The starting design is a 77-residue helical minibinder set against a DUF4232 domain-containing protein from Streptomyces. Its first and fourth helices, along with the loop after the first, do most of the touching.

Target sequence: MSRTASRTARRIATVAASTGLAAVACVGMGATAHAATPATSAASIPQCATADLGADFQLQPNVGDRPETRGAALIMVTNNSKHTCNVRGFIGLGYVDAQGKHRDATAHRTSYVPVTTITLRPGTTAFAGANFVSQPTGCPTATAALVTPPNQTTSIATPFLSAEGGGKKQSVTLCGESFNITALAPRASDIGIFNG

Starting design: MSKEEKILEALDRLEDLIEDFAENGIPPKYKEIENIFKELKDLGLSPEEIKKYFVEILKKYKVEKFFRGFIKKSLEQ

Predicted starting complex, target first:
Amino acid sequence: MSRTASRTARRIATVAASTGLAAVACVGMGATAHAATPATSAASIPQCATADLGADFQLQPNVGDRPETRGAALIMVTNNSKHTCNVRGFIGLGYVDAQGKHRDATAHRTSYVPVTTITLRPGTTAFAGANFVSQPTGCPTATAALVTPPNQTTSIATPFLSAEGGGKKQSVTLCGESFNITALAPRASDIGIFNG
Amino acid sequence: MSKEEKILEALDRLEDLIEDFAENGIPPKYKEIENIFKELKDLGLSPEEIKKYFVEILKKYKVEKFFRGFIKKSLEQ
């Protein structure tokens, strides 16, 4: 029965509440309504406000063709609220310096990931990729990222999480006080490490 | 449950965690992944065997790039 797997069981748990397999309706339904419904969803779903969201700035190993002094990251923006909301477009990025002061940074937008409207149910995440130049000297130290959701003016402060995983925090240097970023995407697999 | 069945069950749980990250927008649960690695080691798998299975899962979901540092730390010592 539960054989397939933890995977299957896990999926069923996430979804079942609403569909009821029973929807068995199986039957019928070609006519199942589907066709008719949709309607109001997108129009009625608000944009996510900063207060709705959390952010994680997960550093990745630098595997690009260009060298050794570039950082790469996966940025995760999660709906921590109890209501569904939308995000669309690009995050803004700043940083917290070694003295705890909030600093601006430039987020250079790339077209590598197409811009789409992402509906975030509670607990779900939108993803962006980032890369940046990070040399050991001659560049300001950043101890945390300041992530501003699309169309918002308030930021989320979040530490940089080490490429080793495990939730370990670290500082980075941020040469030029800038990042290259992708648009937000609905799946982690949509994000590349920017060849960089 | 046989040893082999326990291994397959642990690998299924590992895949569920990666699918949750890759398809369902759930941030990676590195501690739970490490606990599964320990479980597999206790069942007799070498770090190299565990890495092979984990990398296969990561490639299936196209997310290997996000775990290379984690693999090095957790499985390549």

The binder's Phe21 and Phe66 share a patch formed by target Leu74 and Ala188, with Phe21 also reaching Phe127 and Phe66 reaching Gln60. In the binder's loop, Gly25 makes a backbone hydrogen bond with target Thr125, and Pro28 rests on Met76. Around the edges, binder Glu15 forms a salt bridge with target Arg7, Tyr30 leans on Gly165, Lys65 hydrogen-bonds to the Ile191 backbone, and Lys73 lies against Glu164.

Every structure and outcome here is a computed prediction, with no measured affinity behind it. Each round makes replacements in the binder and compares the result with the reference, meaning the best design so far.

Round 1, p.Asp16Glu + p.Tyr30Arg + p.Phe70Leu, ranks far worse than the starting design. Tyr30 has been resting on target Gly165, while Asp16 and Phe70 only brush the target, and the variant cannot be placed reliably. Flat rings suit exposed backbone, so losing two beside the target's Ala163–Gly165 loop may be the cost.

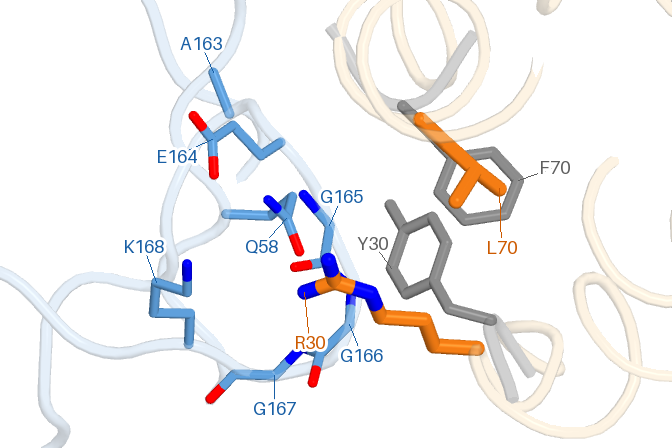
Binder p.Tyr30Arg and p.Phe70Leu overlaid on the earlier pose near target Gln58, Glu164 and Gly165, with old side chains gray, new ones orange and target residues blue. Here and below, any dashes link polar atoms that lie close in one sampled model; a bond that most other predictions lack is treated as absent in the text.

Round 2 tries p.Lys62Met + p.Phe66His + p.Phe70Tyr and scores far below the reference, with no dependable binding position. Lys62 and Phe70 make only glancing contacts, but Phe66 covers target Gln60, Leu74 and Ala188. Histidine is smaller and more polar, plausibly a poor partner for that largely greasy patch.

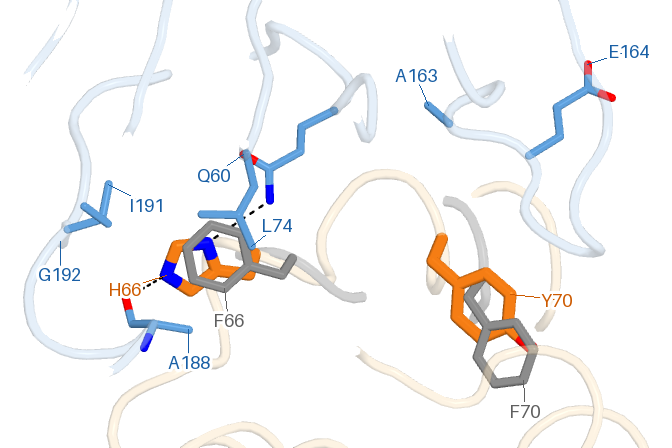
Binder p.Phe66His and p.Phe70Tyr with target Gln60, Leu74, Glu164 and Ala188.

In round 3, p.Pro27Gln + p.Lys73Asn + p.Ser74Asn is predicted to improve binding. Proline hardly reaches the target's strands, whereas Gln27 hydrogen-bonds to Asp56 and Thr78 and lies against Met76 and Thr125. Binder Ala22 also gains backbone hydrogen bonds with target Ala188 and Ser189. Asn73 still touches Glu164, and binder position 74 has no lasting contact either way. Glutamine, with a polar tip on a short nonpolar stem, looks like the main contributor, though it is not tested alone. All three replacements enter the new reference.

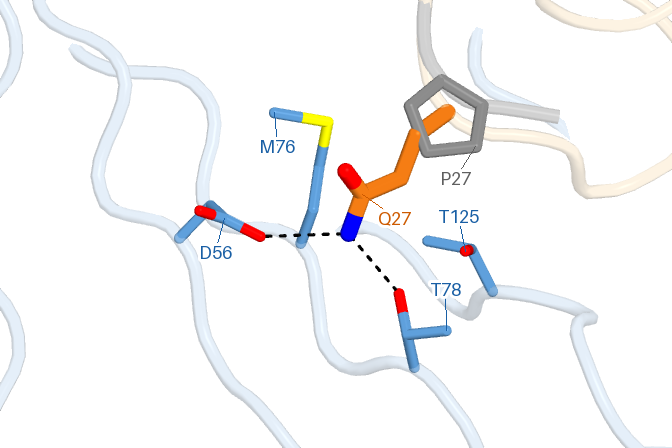
Binder p.Pro27Gln with target Asp56, Met76, Thr78 and Thr125.

The round 4 variant, p.Gly25Glu + p.Gly69Asn + p.Phe70Tyr, is far inferior by the score and has no trustworthy placement. In the reference, Gly25 bonds backbone to backbone with target Thr125, and the other two only skim the Ala163–Glu164 stretch. Glycine permits close approaches and unusual backbone angles, so adding side chains at two glycines could disturb the fit.

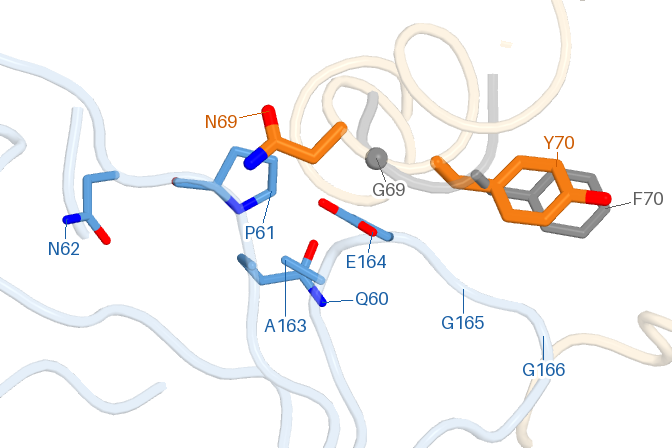
Binder p.Gly69Asn and p.Phe70Tyr superimposed on the earlier pose beside target Pro61, Ala163 and Glu164.

With p.Glu19Gln + p.Gly25Lys + p.Tyr30Phe, round 5 ranks far worse, and the complex becomes uncertain. Glutamine removes the charge behind Glu19's salt bridge to target Arg7, while Tyr30 loses its hydroxyl at a spot where it now just grazes Gln58. Gly25 again acquires a side chain next to Thr125, this time with the opposite charge.

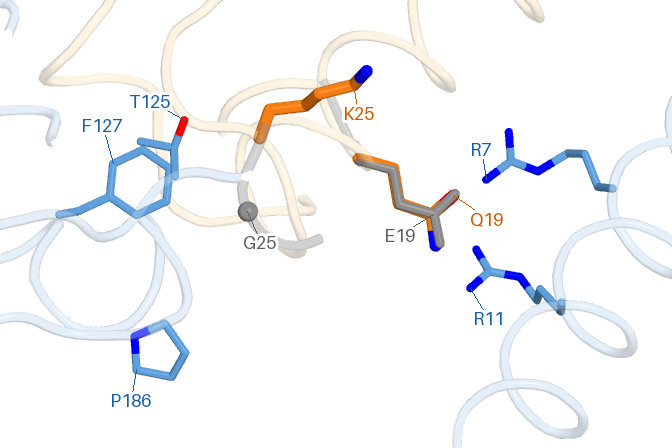
Binder p.Gly25Lys and p.Glu19Gln laid over the earlier pose, with target Arg7, Thr125 and Phe127.

Round 6 pairs p.Gly25Lys + p.Arg68Lys, which is predicted to impair binding greatly. No convincing arrangement emerges. Arg68 only brushes target Pro61 and Val63, and lysine keeps its charge, so suspicion falls mostly on position 25. Its backbone bond to Thr125 may need the space or flexibility that glycine provides.

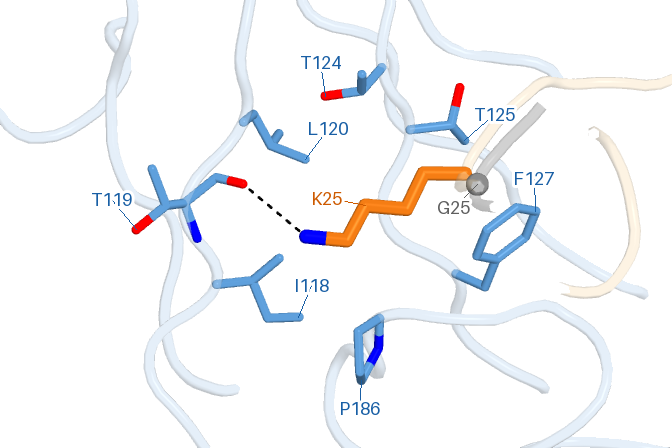
Binder p.Gly25Lys with target Thr124, Thr125, Phe127 and Pro186.

For round 7, p.Asp12Glu + p.Gln27Leu scores far below the reference, and its position on the target is unresolved. Asp12 forms salt bridges with target Arg3 and Arg7, which glutamate could in principle keep. Leucine is close to glutamine in size but cannot hydrogen-bond to Asp56 or Thr78, making it the likelier cause.

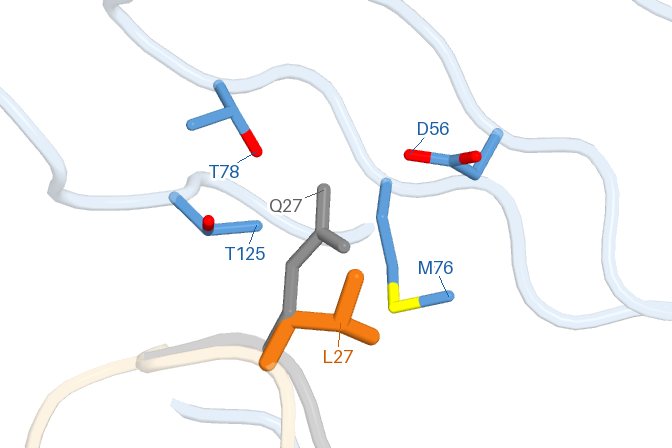
Binder p.Gln27Leu overlaid on the earlier pose, with target Asp56, Met76, Thr78 and Thr125.

Round 8 brings p.Leu11Val + p.Tyr30Asn + p.Tyr61Asp and ranks far worse, without a reliable docking position. Tyr61 has been hydrogen-bonding to target Arg11, Tyr30 scarcely meets Gln58, and Leu11 has no consistent target contact. All three side chains shrink, so the damage could lie in the binder's own packing as much as at the interface.

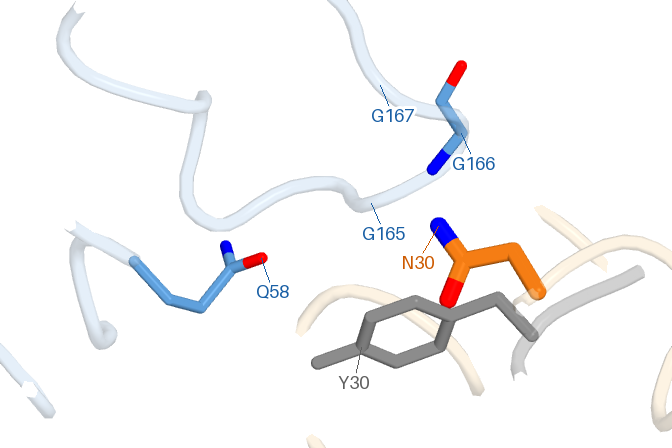
Binder p.Tyr30Asn superimposed on the earlier pose near target Gln58 and Gly165.

In round 9, p.Glu15Tyr + p.Ile26Tyr + p.Phe66Leu is far inferior by the score. Tyr15 gives up the salt bridge with target Arg7 and merely grazes Arg3. Tyr26 skims Gly123 through Thr125, as well as the Phe127 that isoleucine brushes, without packing firmly. Leu66 keeps Gln60 but trades Leu74, Ala188 and Ile191 for Gly192 and Ile193, and binder Lys65 comes off Gly192. Leucine seems unable to span the patch that the ring covers.

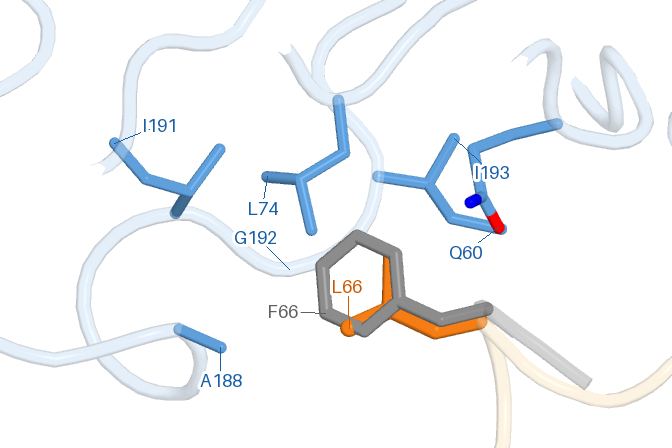
Binder p.Phe66Leu with target Gln60, Leu74, Ala188 and Ile191 through Ile193.

Round 10, p.Tyr61Phe + p.Asn73Lys, ranks far better. Restoring Lys73 keeps the packing on target Glu164 and adds a salt bridge that neutral asparagine cannot make. Binder Tyr30 also settles back onto Gly165. Phe61 loses the hydrogen bond to Arg11 and only lightly touches Ser189, so its contacts offer no obvious benefit. The charge pair is the easier explanation, but the two effects cannot be separated, and both replacements are carried forward.

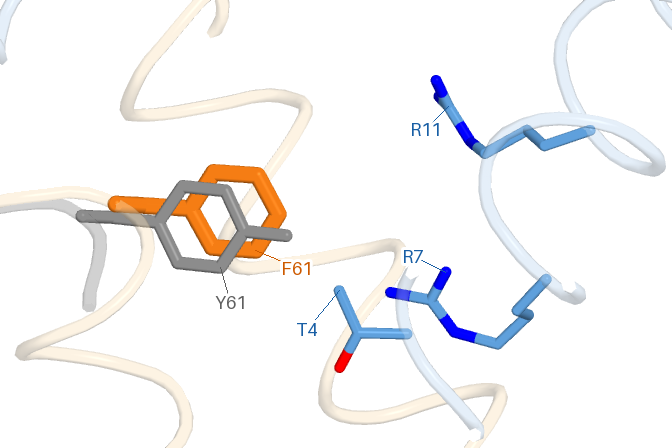
Binder p.Tyr61Phe with target Thr4, Arg7 and Arg11.

Against this new reference, round 11's p.Asp16Glu + p.Ala22Thr + p.Phe66Leu scores far lower and yields no credible complex. Asp16 now pairs with target Arg7, and Ala22 sits close enough for backbone bonds to Ala188 and Ser189. A branched threonine may crowd that approach, while leucine again removes the ring from the neighbouring Leu74 patch.

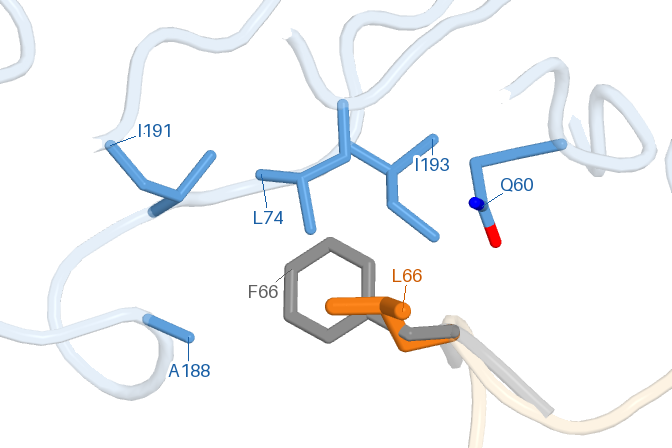
Binder p.Phe66Leu laid over the earlier pose, with target Gln60, Leu74, Ala188 and Ile191.

Round 12 tests p.Glu23Asp + p.Tyr30Gln and is predicted to impair binding severely, leaving the placement in doubt. Glu23 forms a salt bridge with target Arg187 and a hydrogen bond with Ser189, and aspartate, one carbon shorter, may not reach them. Gln30 lacks the broad face that tyrosine lays on Gln58 and Gly165. Either could be responsible.

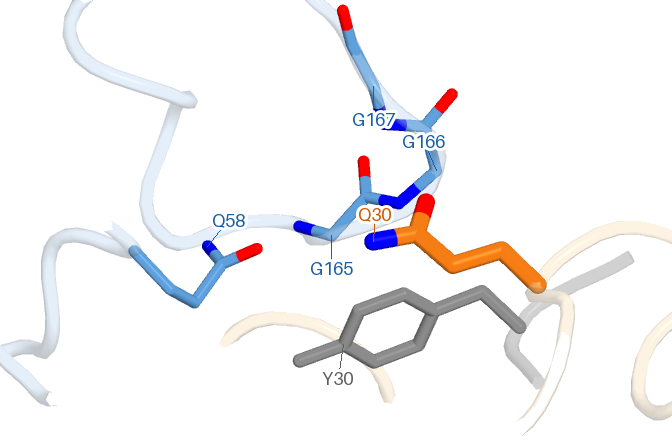
Binder p.Tyr30Gln overlaid on the earlier pose beside target Gln58 and Gly165.

The round 13 combination, p.Gln27Ile + p.Lys60Arg + p.Phe61Trp, ranks far worse and cannot be positioned with confidence. Like leucine, isoleucine has nothing to offer target Asp56 and Thr78 as a hydrogen-bond partner. Lys60 has no stable target contact and Phe61 only grazes Ser189, though a bulky tryptophan could cause crowding of its own.

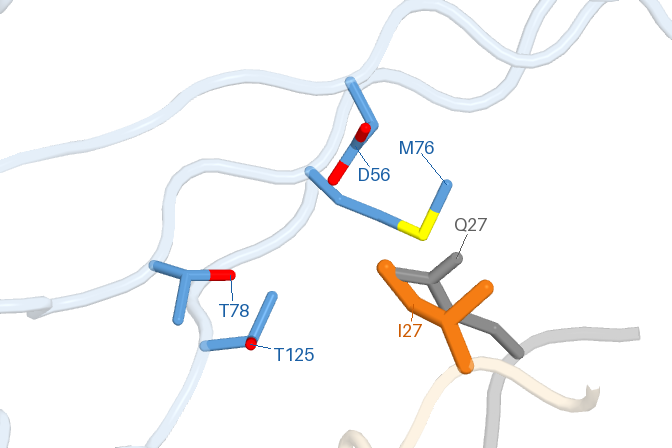
Binder p.Gln27Ile with target Asp56, Met76, Thr78 and Thr125.

In round 14, p.Pro28Leu + p.Phe66Met + p.Arg68Leu scores far below the reference, and the binder shifts on the target. Leu28 hardly touches Met76, where proline packs, and Gln27 loses that contact too. Met66 keeps Leu74 but leaves Gln60, Ala188 and Ile191 for Gly192 and Ile193, while binder Lys65 loses its bond to the Ile191 backbone. Position 68 stays marginal. Swapping two rigid rings for flexible chains may let the interface slide.

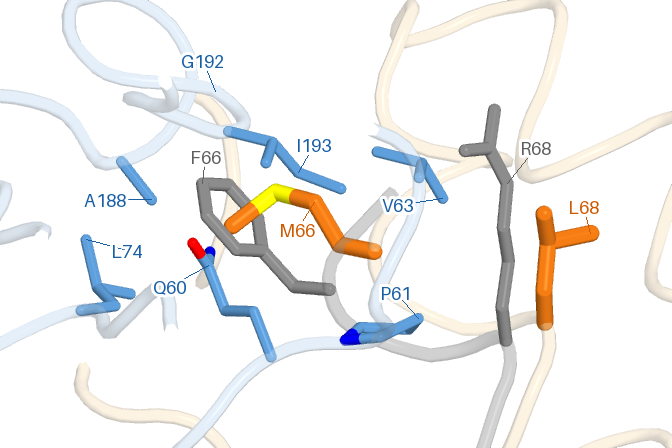
Binder p.Phe66Met and p.Arg68Leu with target Gln60, Pro61, Leu74, Ala188 and Ile193.

Round 15, p.Gln27Trp + p.Lys60Ser + p.Lys65Val, is far inferior by the score, with no well-supported binding mode. Tryptophan is much bulkier than glutamine and unlikely to reproduce its bonds to target Asp56 and Thr78. Valine cannot make Lys65's side-chain hydrogen bond to the Ile191 backbone. Lys60 has no regular contact to lose.

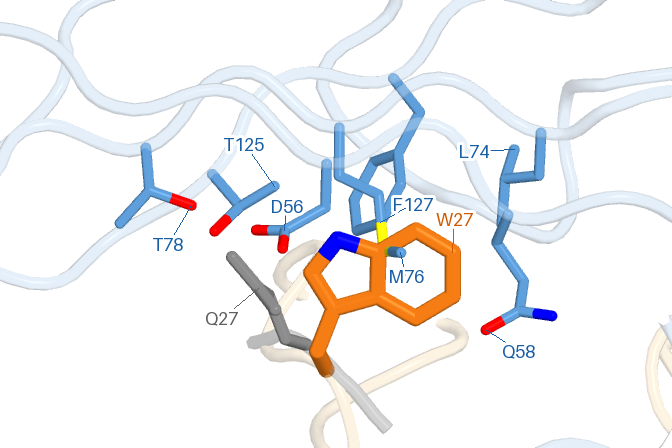
Binder p.Gln27Trp superimposed on the earlier pose, with target Asp56, Met76, Thr78 and Thr125.

With p.Gly25His + p.Arg68Lys + p.Lys73Asn, round 16 ranks far worse and gives no reliable placement. Asparagine removes the charge that pairs with target Glu164, and Arg68 only skims Pro61. An earlier reference docks well enough with Asn73, so the stronger suspect is histidine, another side chain introduced where Gly25 meets Thr125.

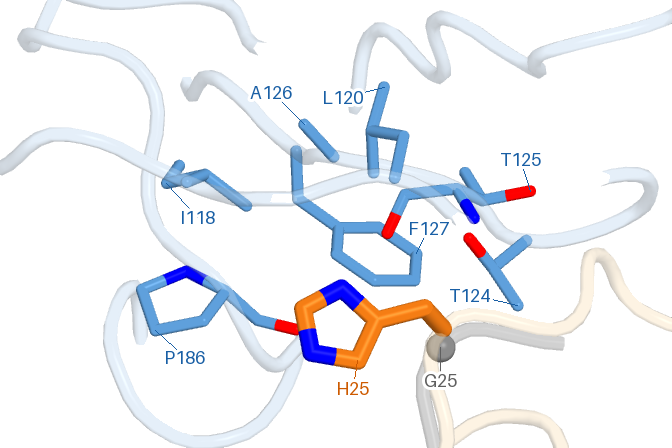
Binder p.Gly25His with target Thr124, Thr125, Phe127 and Pro186.

Round 17, p.Glu15Arg + p.Phe67Met, scores about level with the reference, which is retained. Arg15 loses the salt bridge to target Arg7 and finds no lasting partner, and binder Asp12 stops packing there too. Met67 brushes Gln60 just as phenylalanine does, while binder Val63 gains contact with Ala188. The Glu15 salt bridge appears dispensable, unless gains elsewhere mask its loss.

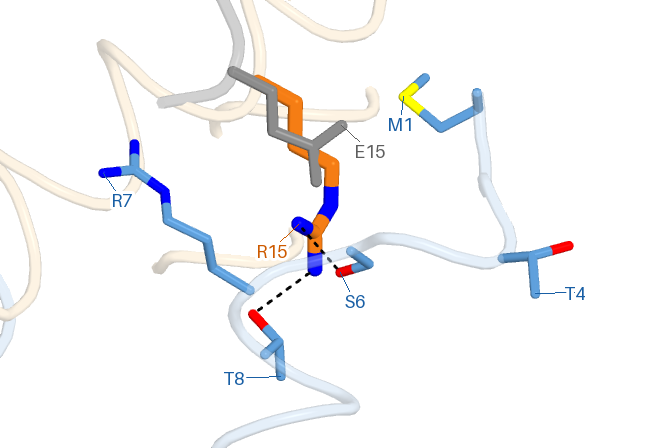
Binder p.Glu15Arg with target Thr4, Ser6, Arg7 and Thr8.

The best design overall is the one from round 10, p.Pro27Gln + p.Tyr61Phe + p.Ser74Asn relative to the start. It ranks far better than the starting design, and its interface is predicted with confidence.

Final design: MSKEEKILEALDRLEDLIEDFAENGIQPKYKEIENIFKELKDLGLSPEEIKKYFVEILKKFKVEKFFRGFIKKNLEQ

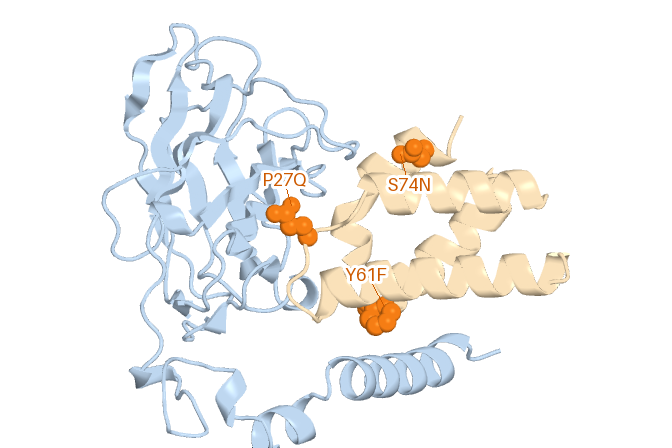
The whole final complex, with the target pale blue, the binder pale orange and side chains that differ from the start as orange spheres.

Because replacements always come in groups, the lessons for single positions are inferences. The predictions favor a hydrophobic centre, with binder Phe21 and Phe66 covering target Leu74 and Ala188. Every variant with histidine, leucine or methionine at 66 ranks far worse. Beside that centre, they favor small residues where the backbones meet: Gly25 against target Thr125, and Ala22 against Ala188 and Ser189. Position 27 does best with glutamine, which bonds to target Asp56 and Thr78 while packing on Met76 alongside binder Pro28.

At the rim, the predictions favor binder Tyr30 on target Gln58 and Gly165, Phe70 and a positive Lys73 at Glu164, Glu23 reaching Arg187, and Lys65 bonding to the Ile191 backbone. Acidic binder residues surround target Arg7, but Glu15 at least looks negotiable, and the contacts do not explain any benefit from binder Phe61 or Asn74. The changes to avoid, by these predictions, are adding a side chain at 25, putting a hydrophobic one at 27, and replacing the aromatic residues at 30, 66 or 70, where even close relatives appear only in variants that score far lower.